Reshaping a nanobody against a Vibrio antibiotic biosynthesis monooxygenase

Target, a Vibrio antibiotic biosynthesis monooxygenase or one domain of it: MDTVTLTGYIIVPSKQLAQVRAAMVRHIQLTRQESGCLSFTISQDQANPQKFYVNESFVDKAAFEFHQSRVKRSYWGRVSQDVERHYKINGLDGDKSNNKDR

Starting nanobody (VHH): QVQLVESGGGLAKPGGSLRLSCVATGTISSIYLYGWYRQAPGKDRELVAEILSSGRTYYADSVKGRFTISRDDAKNAVYLQMSDLKSEDTAVYYCNIDEYLVRDGTLRIRKYWGQGTRVTVSS

In silico complex, binder last:
């Protein structure tokens, strides 16, 4: 089972910054409580207060899938709808069987 | 891409049952979630049930104990067994896939929707 890692950053619209930052605290807490979460960090850029670096690690694909499902249903998921997301991910291999045989 | 075809909607009386079916065609990545949503007249679309590739499920509070979601990956199908139907279950029900695609390391999430199947519960 491959570890799933996600790195990157988000840009929070200025009008929503306070609300999203406030929601971020509980979001981190709940994510770190997921049994499949290996690490989870969000840190604000020192120069751009709207930019936050994200680093996540999950034990496998199922753990990442569970996290995405929980986020979709969470308060964080609701208040962060307009956040720009710029992510790179490793360990989440798509099914390449049919497309790869060409 | 992915195409979704729902069936099984119709008329039911309170306390009755219906089984919705949705068949997916096309190429799907190995990471995807099936969902059933519904939209009643004048209301926002809401998540009713979700089933993960691991088999783990989620249900909206309003349908817990009455609805059961299941999937058959051999047939690329998802089902919603609706029991003890109530008038507030009247809505258009939509099948959904959230597909997670990775190209050159970049994560992209695509959502696919069926056309909907109408469920009407009336006395």
């Amino acid at each position: 089972m491959d570890t799933v890692t996600l790195t990157g950053y988000i840009i929070v619209p200025s009008k929503q910054l306070a609300q999203v930052r406030a929601a971020m605290v509980r979001h981190i807490q709940l994510t770190r409580q997921e049994s499949g979460c290996l690490s989870f960090t969000i840190s604000q850029d020192q120069a751009n207060p709207q930019k936050f670096y994200v680093n996540e690690s999950f034990v496998d694909k199922a753990a990442f899938e569970f996290h995405q499902s929980r986020v979709k249903r969470s308060y964080w998921g609701r208040v962060s709808q307009d956040v720009e997301r710029h992510y790179k991910i490793n360990g989440l291999d798509g099914d390449k069987s049919n497309n790869k045989d060409r | 891409q992915v195409q979704l075809v729902e069936s099984g909607g119709g008329l039911a009386k309170p306390g009755g049952s219906l089984r919705l079916s949705c068949v997916a065609t096309g190429t799907i990545s190995s990471i995807y979630l099936y969902g059933w949503y519904r939209q009643a007249p004048g209301k926002d679309r809401e998540l009713v049930a979700e089933i993960l590739s691991s088999g783990r499920t989620y249900y909206a509070d309003s349908v817990k104990g009455r609805f059961t979601i299941s999937r058959d990956d051999a047939k690329n199908a998802v089902y919603l067994q609706m029991s003890d139907l109530k008038s507030e279950d009247t809505a258009v029900y939509y099948c959904n896939i959230d597909e997670y695609l990775v190209r050159d390391g970049t994560l992209r999430i695509r959502k696919y929707w069926g056309q909907g199947t109408r469920v009407t519960v009336s006395s």

The target site combines a helical face (Lys61, Phe64, Glu65, Phe66, Gln68, Ser69, Lys72, Arg73) with strand residues Leu6, Tyr87, Lys88 and Ile89 and the loop residue Leu92. The nanobody's CDR1 and CDR2 loops start mainly against the helical face, while CDR3 also reaches the strand at 88 and 89. Numbering is sequential along each chain and follows no antibody scheme.

None of these binders has been made or tested; all structures and binding effects are predictions. Each candidate is built on the best design so far and compared with it.

Candidate 1. Y58W replaces a CDR2 tyrosine resting against target Arg73. It comes out ahead in the prediction and is carried forward. Tryptophan lies against the same arginine, a common partner for aromatic rings, so the contacts alone do not explain the gain.

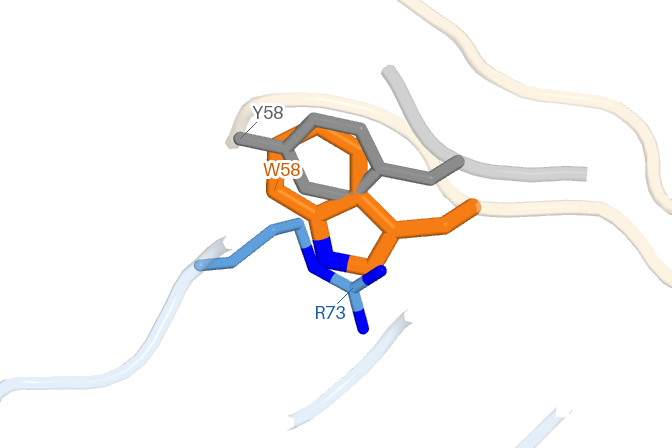
Y58W beside target Arg73, with the old side chain gray, the new one orange and target residues blue. Only one of the repeated predictions is pictured each time, with dashes for its possible hydrogen bonds; the text follows the consensus of the predictions, so the two can differ.

Candidate 2. R56N/V102R changes a CDR2 arginine touching target Phe66 and a CDR3 valine touching target Leu92. The pair is computed to be strongly unfavorable, and the model cannot place the binder reliably. A charge beside leucine may be costly, as may a shorter side chain beside phenylalanine.

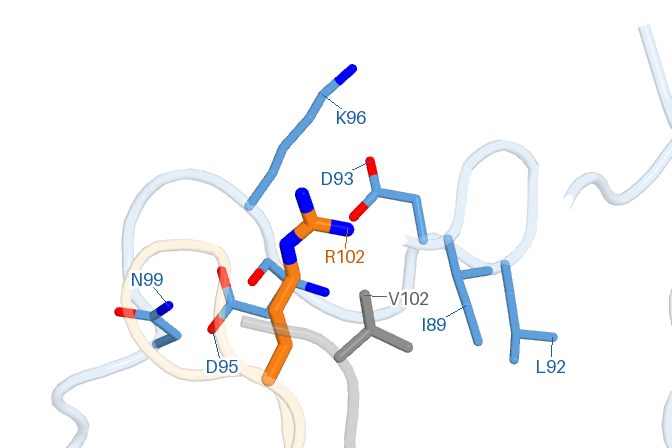
V102R laid onto the earlier pose, near target Ile89, Leu92 and Lys96.

Candidate 3. S30V alters a CDR1 serine with no lasting target contact. The prediction is essentially unchanged, and the serine stays. Valine only grazes target Lys61, probably burying too little surface to matter.

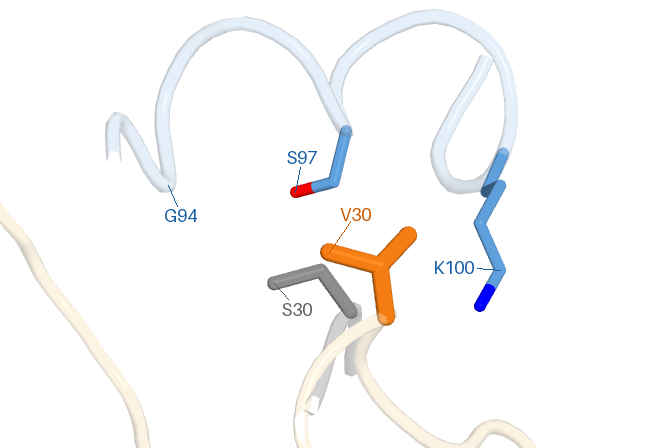
S30V with target Gly94, Ser97 and Lys100.

Candidate 4. I109F/K111S changes two CDR3 residues: Ile109 brushes target Gln68, and Lys111 has no steady partner here. This candidate comes out far ahead in the prediction and becomes the best design so far. Phe109 lies against target Phe64, Gln68 and Tyr87, while Ser111 skims target Lys72. The binder shifts, bringing its Tyr32 onto target Glu65 and Gln68 and costing its Glu50 a salt bridge to Lys72. Aromatic packing and the removal of a positive charge near Lys72 are both plausible causes.

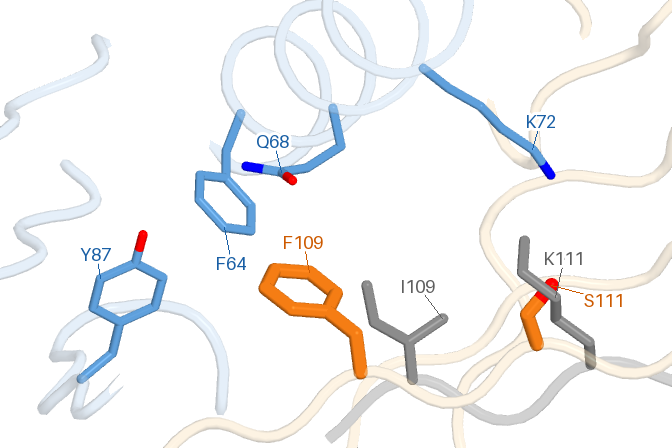
I109F/K111S with target Phe64, Gln68, Lys72 and Tyr87.

Candidate 5. In Y32T/L52P/D104E, the CDR1 tyrosine contacts target Glu65 and Gln68, the CDR2 leucine contacts Phe66 and Ser69, and the CDR3 aspartate makes a backbone hydrogen bond with Lys88. A much weaker binder is expected. The pose moves: Thr32 hardly reaches Glu65, Pro52 sits against it, and Glu104 only brushes Lys88. Binder Tyr100 also loses its hold on Glu65. The smaller threonine and rigid proline may fit the helix poorly.

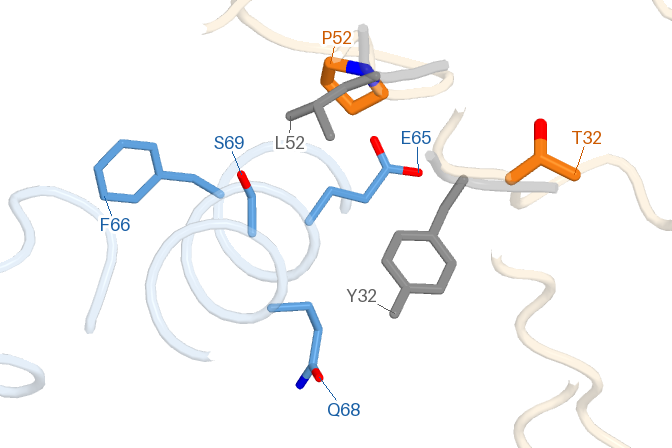
L52P and Y32T with target Glu65, Phe66, Gln68 and Ser69.

Candidate 6. S30R/D98W replaces the unengaged CDR1 serine and a CDR3 aspartate salt-bridged to target Lys72. It falls behind in the prediction. Arg30 touches target Asp93 but approaches the positive Lys61. Trp98 leans on Lys72 without balancing its charge, and binder Asn96 loses its hydrogen bond to that lysine. Poorer charge matching at either position could be responsible.

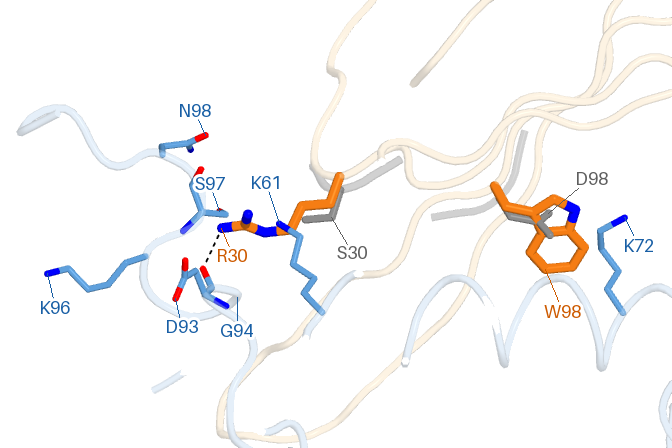
S30R/D98W with target Lys61, Lys72 and Asp93.

Candidate 7. L33K/G105R/L107R changes a CDR1 leucine on target Ser69 and two CDR3 residues that pair with the target's strand. Gly105 hydrogen-bonds backbone to backbone with Ile89; Leu107 does so with Tyr87 and nestles against both residues. The set is computed to be highly unfavorable, with no dependable pose. Added positive charge probably suits neither the greasy strand patch nor the nearby lysines.

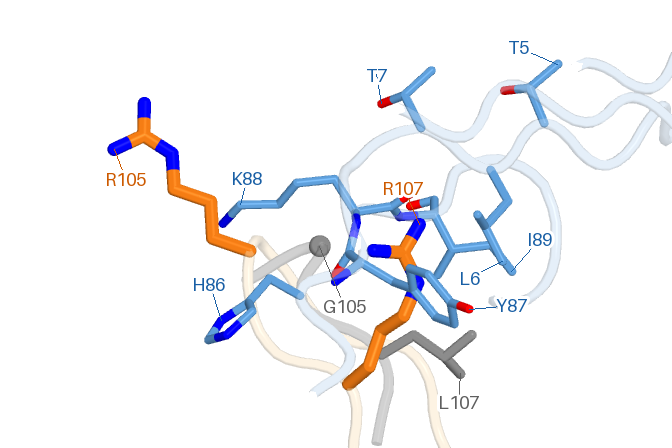
L107R and G105R laid onto the earlier pose, beside target Leu6, Tyr87, Lys88 and Ile89.

Candidate 8. W58F exchanges the CDR2 tryptophan on target Arg73 for a smaller ring. The two come out level in the prediction, and tryptophan stays. Phenylalanine keeps Arg73 and also touches target Phe66, suggesting that ring size matters little here.

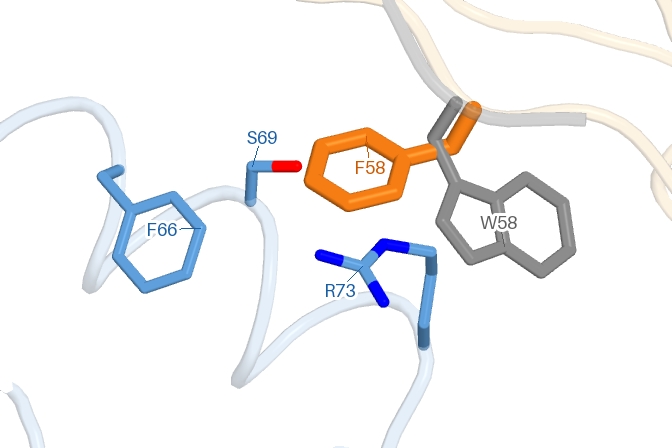
W58F with target Phe66, Ser69 and Arg73.

Candidate 9. L33E/F109D puts acids in place of the leucine on target Ser69 and the phenylalanine on target Phe64, Gln68 and Tyr87. The design drops far behind in the prediction, and its placement is uncertain. Aspartate is a poor substitute for a ring among aromatics, and Glu33 might be repelled by target Glu65.

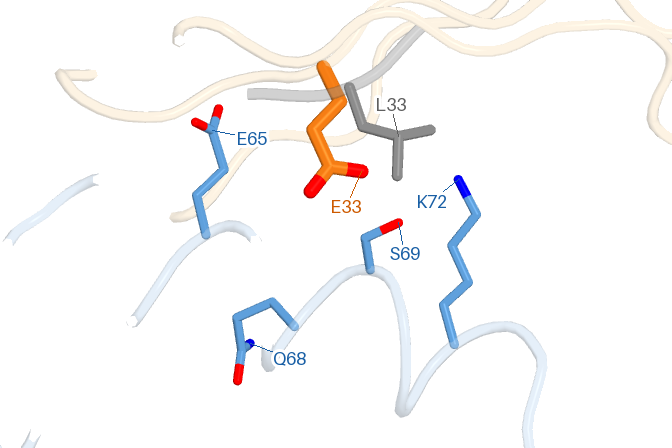
L33E with target Glu65, Gln68, Ser69 and Lys72.

Candidate 10. S29N/Y100T alters a CDR1 serine without a steady contact and a CDR3 tyrosine that hydrogen-bonds to target Glu65 and lies against it and Leu92. Expected binding is much weaker, and no reliable complex emerges. The tyrosine is the likelier loss, since threonine lacks its reach and surface.

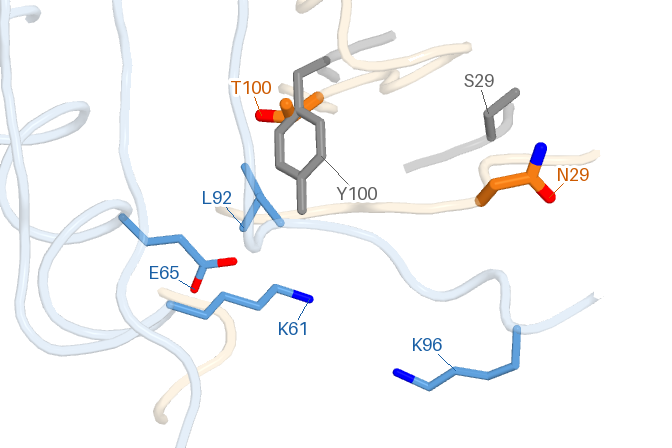
Y100T and S29N with target Lys61, Glu65, Leu92 and Lys96.

Candidate 11. D104E, now alone, lengthens the CDR3 aspartate that makes a backbone hydrogen bond with target Lys88. Its computed effect is neutral, and it is not kept. The bond survives, as one might expect of a main-chain contact. This points to the other substitutions as the trouble in candidate 5.

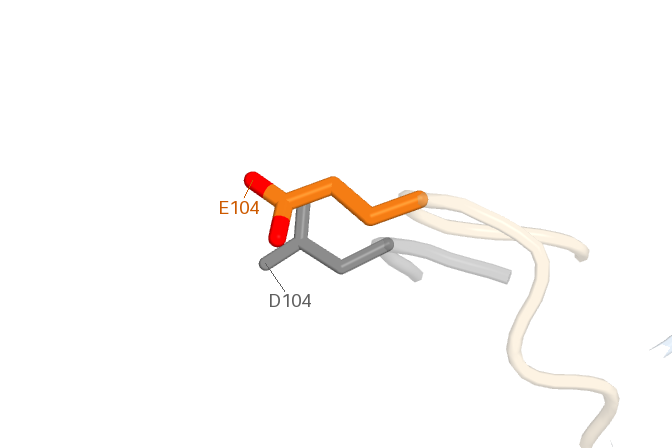
D104E, with no target residue close enough to be drawn.

Candidate 12. Y32F/G105N/L107R changes the tyrosine on target Glu65 and Gln68, along with the glycine and leucine paired with target Ile89 and Tyr87. The prediction puts it far behind, without a trustworthy pose. As in candidate 7, arginine at 107 may be incompatible with the hydrophobic patch, though it is never tested alone.

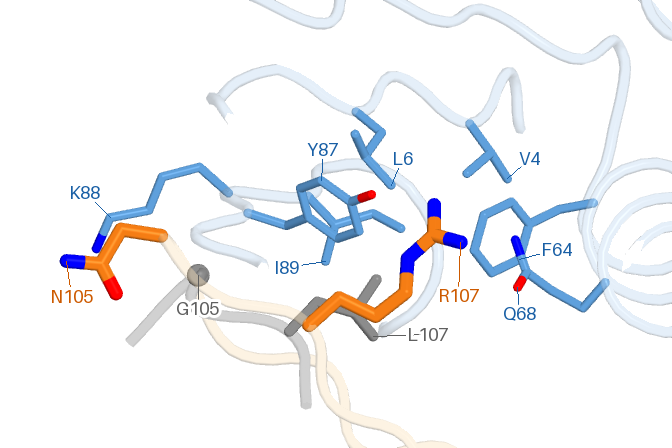
L107R and G105N laid onto the earlier pose, near target Leu6, Phe64, Tyr87 and Ile89.

Candidate 13. E50L/G105N/F109W replaces a CDR2 glutamate that hydrogen-bonds to target Ser69 and salt-bridges to Arg73, the glycine paired with Ile89, and the phenylalanine on Phe64, Gln68 and Tyr87. It is expected to be a far weaker binder, and its position is unresolved. Leucine cannot make the glutamate's polar bonds, and either larger CDR3 residue could crowd the interface.

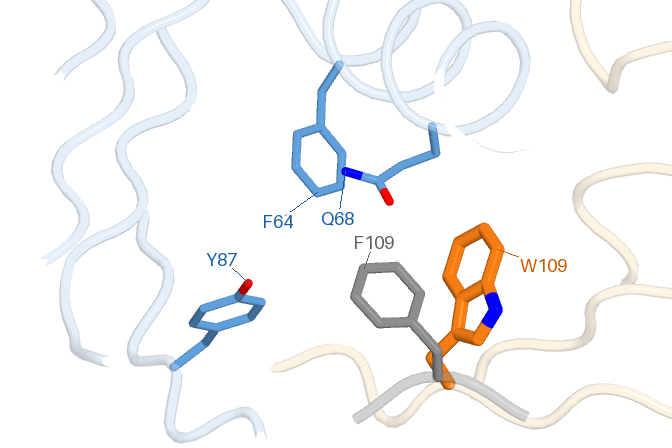
F109W laid onto the earlier pose, with target Phe64, Gln68 and Tyr87.

Candidate 14. R56K/N96E/G105V changes the arginine on target Phe66, a CDR3 asparagine hydrogen-bonded to Lys72, and the glycine paired with Ile89. The combination is computed to be unfavorable. Lys56 still meets Phe66, Glu96 gains a salt bridge to Lys72, and Val105 keeps the backbone bond while pressing on target Lys88. Binder Thr106 loses its hydrogen bond to Lys88, perhaps because valine intrudes. A new salt bridge does not guarantee a predicted gain.

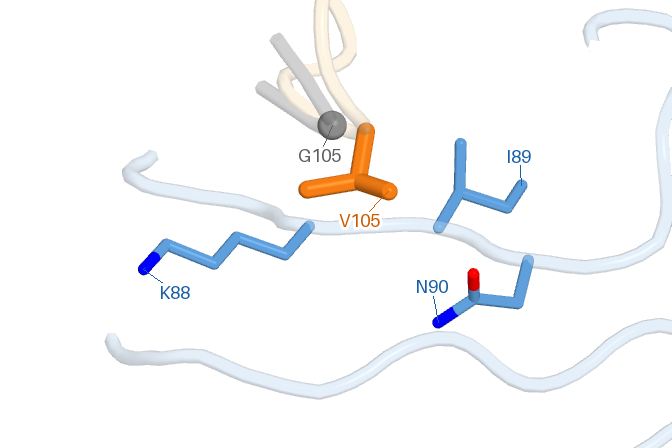
G105V with target Lys88, Ile89 and Asn90.

Candidate 15. L107Y replaces only the leucine that fits against target Tyr87 and Ile89 and bonds to the Tyr87 backbone. It lands far behind in the prediction, with no credible pose. The long, rigid tyrosine probably cannot fit where leucine does while preserving the strand pairing.

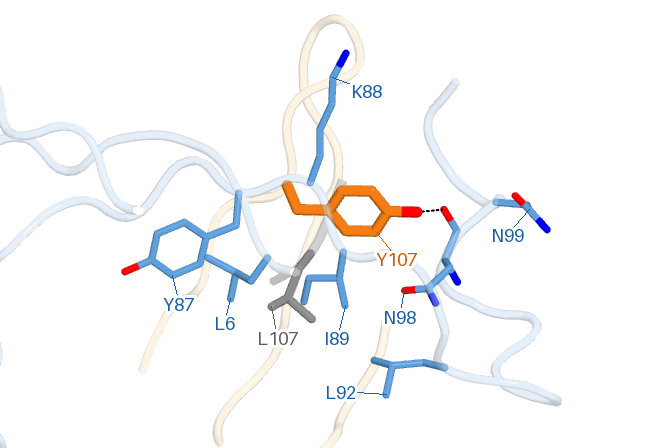
L107Y with target Leu6, Tyr87, Lys88, Ile89 and Leu92.

Candidate 16. E50D/L52D/W58E alters CDR2, where Glu50 bonds to target Ser69 and Arg73, Leu52 touches Phe66 and Ser69, and Trp58 rests on Arg73. A stronger binder is expected, and all three substitutions are carried forward. Both aspartates form salt bridges with Arg73, Asp52 hydrogen-bonds to Ser69, and Glu58 lies along Arg73. Binder Arg56 adds a backbone hydrogen bond with Arg73, while binder Leu33 moves from Ser69 to Lys72. Surrounding the arginine with acids probably helps, although no one substitution can take the credit.

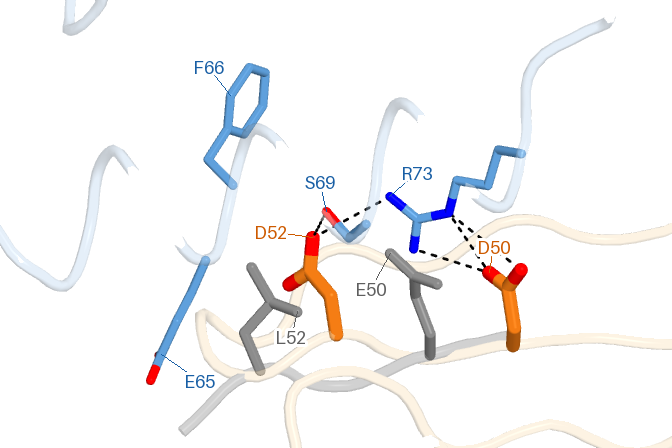
L52D and E50D with target Glu65, Phe66, Ser69 and Arg73.

Candidate 17. Y100W/L107S changes the tyrosine now contacting target Phe64, Glu65 and Leu92, and the leucine now contacting target Leu6, Phe64, Tyr87 and Ile89. The computed effect is sharply unfavorable, and the binder has no settled placement. Tryptophan lacks the hydroxyl that can bond to Glu65, and serine would likely leave the hydrophobic patch unfilled.

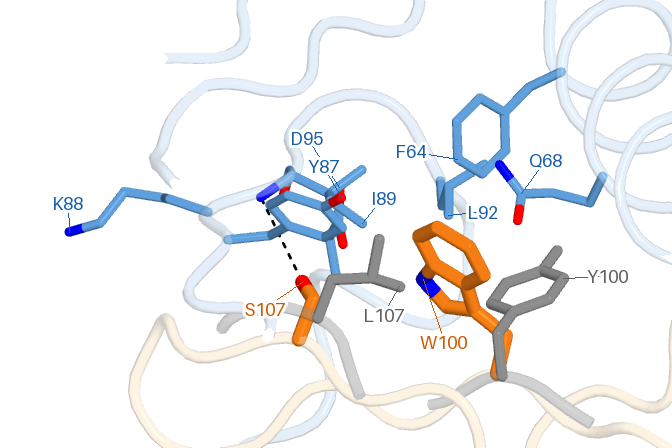
Y100W/L107S with target Phe64, Tyr87, Ile89 and Leu92.

Candidate 18. Y32F/S53Y replaces the tyrosine on target Glu65, Gln68 and Ser69 and a CDR2 serine hydrogen-bonded to Glu65. The pair comes out far behind in the prediction. Phe32 no longer reaches Ser69, and Tyr53 touches Glu65 without the hydrogen bond. Binder Asp52 loses its bonds to Ser69 and Arg73, suggesting that its bulky new neighbor may displace CDR2.

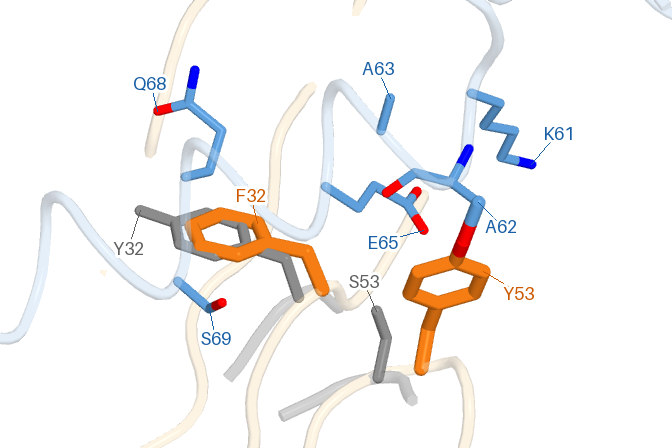
Y32F/S53Y with target Lys61, Glu65, Gln68 and Ser69.

The best design overall is candidate 16, which differs from the start by E50D/L52D/Y58E/I109F/K111S. It comes out far ahead of the start in the prediction, with a confidently modelled interface.

Final nanobody: QVQLVESGGGLAKPGGSLRLSCVATGTISSIYLYGWYRQAPGKDRELVADIDSSGRTEYADSVKGRFTISRDDAKNAVYLQMSDLKSEDTAVYYCNIDEYLVRDGTLRFRSYWGQGTRVTVSS

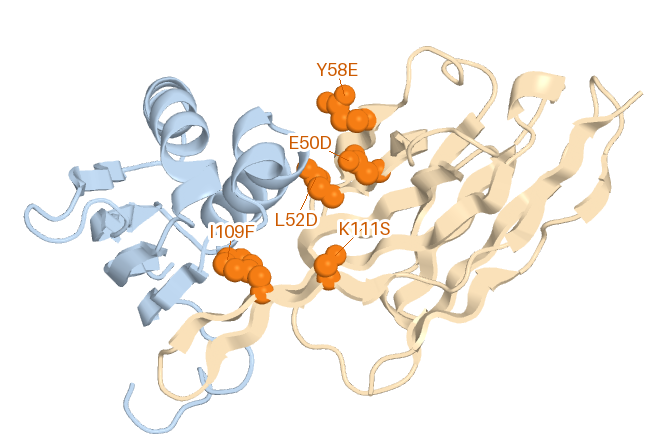
The final complex, with the target pale blue, the binder pale orange and side chains that differ from the start as orange spheres.

Against this target, the predictions favor polar and acidic partners along the helix and closely fitted hydrophobic ones beside the strand. Acids at binder positions 50, 52 and 58 together suit target Arg73, while binder Asp98 and Asn96 answer Lys72. Target Glu65 takes hydrogen bonds from binder Ser53 and Tyr100, with Tyr32 alongside. In CDR3, the favored arrangement has Gly105 and Leu107 pairing with the target's backbone, Thr106 bonding to Lys88, and Leu107 and Phe109 covering the patch around Tyr87. Leu107 has the clearest support, because replacing it alone with tyrosine brings a large predicted loss.

Most other warnings rest on combined substitutions and are less certain. The predictions argue against charge at binder positions 33, 102, 107 and 109, added bulk at 53 and 105, and giving up the tyrosines at 32 and 100. Valine at 30 and glutamate at 104 are computed to be tolerated but add nothing.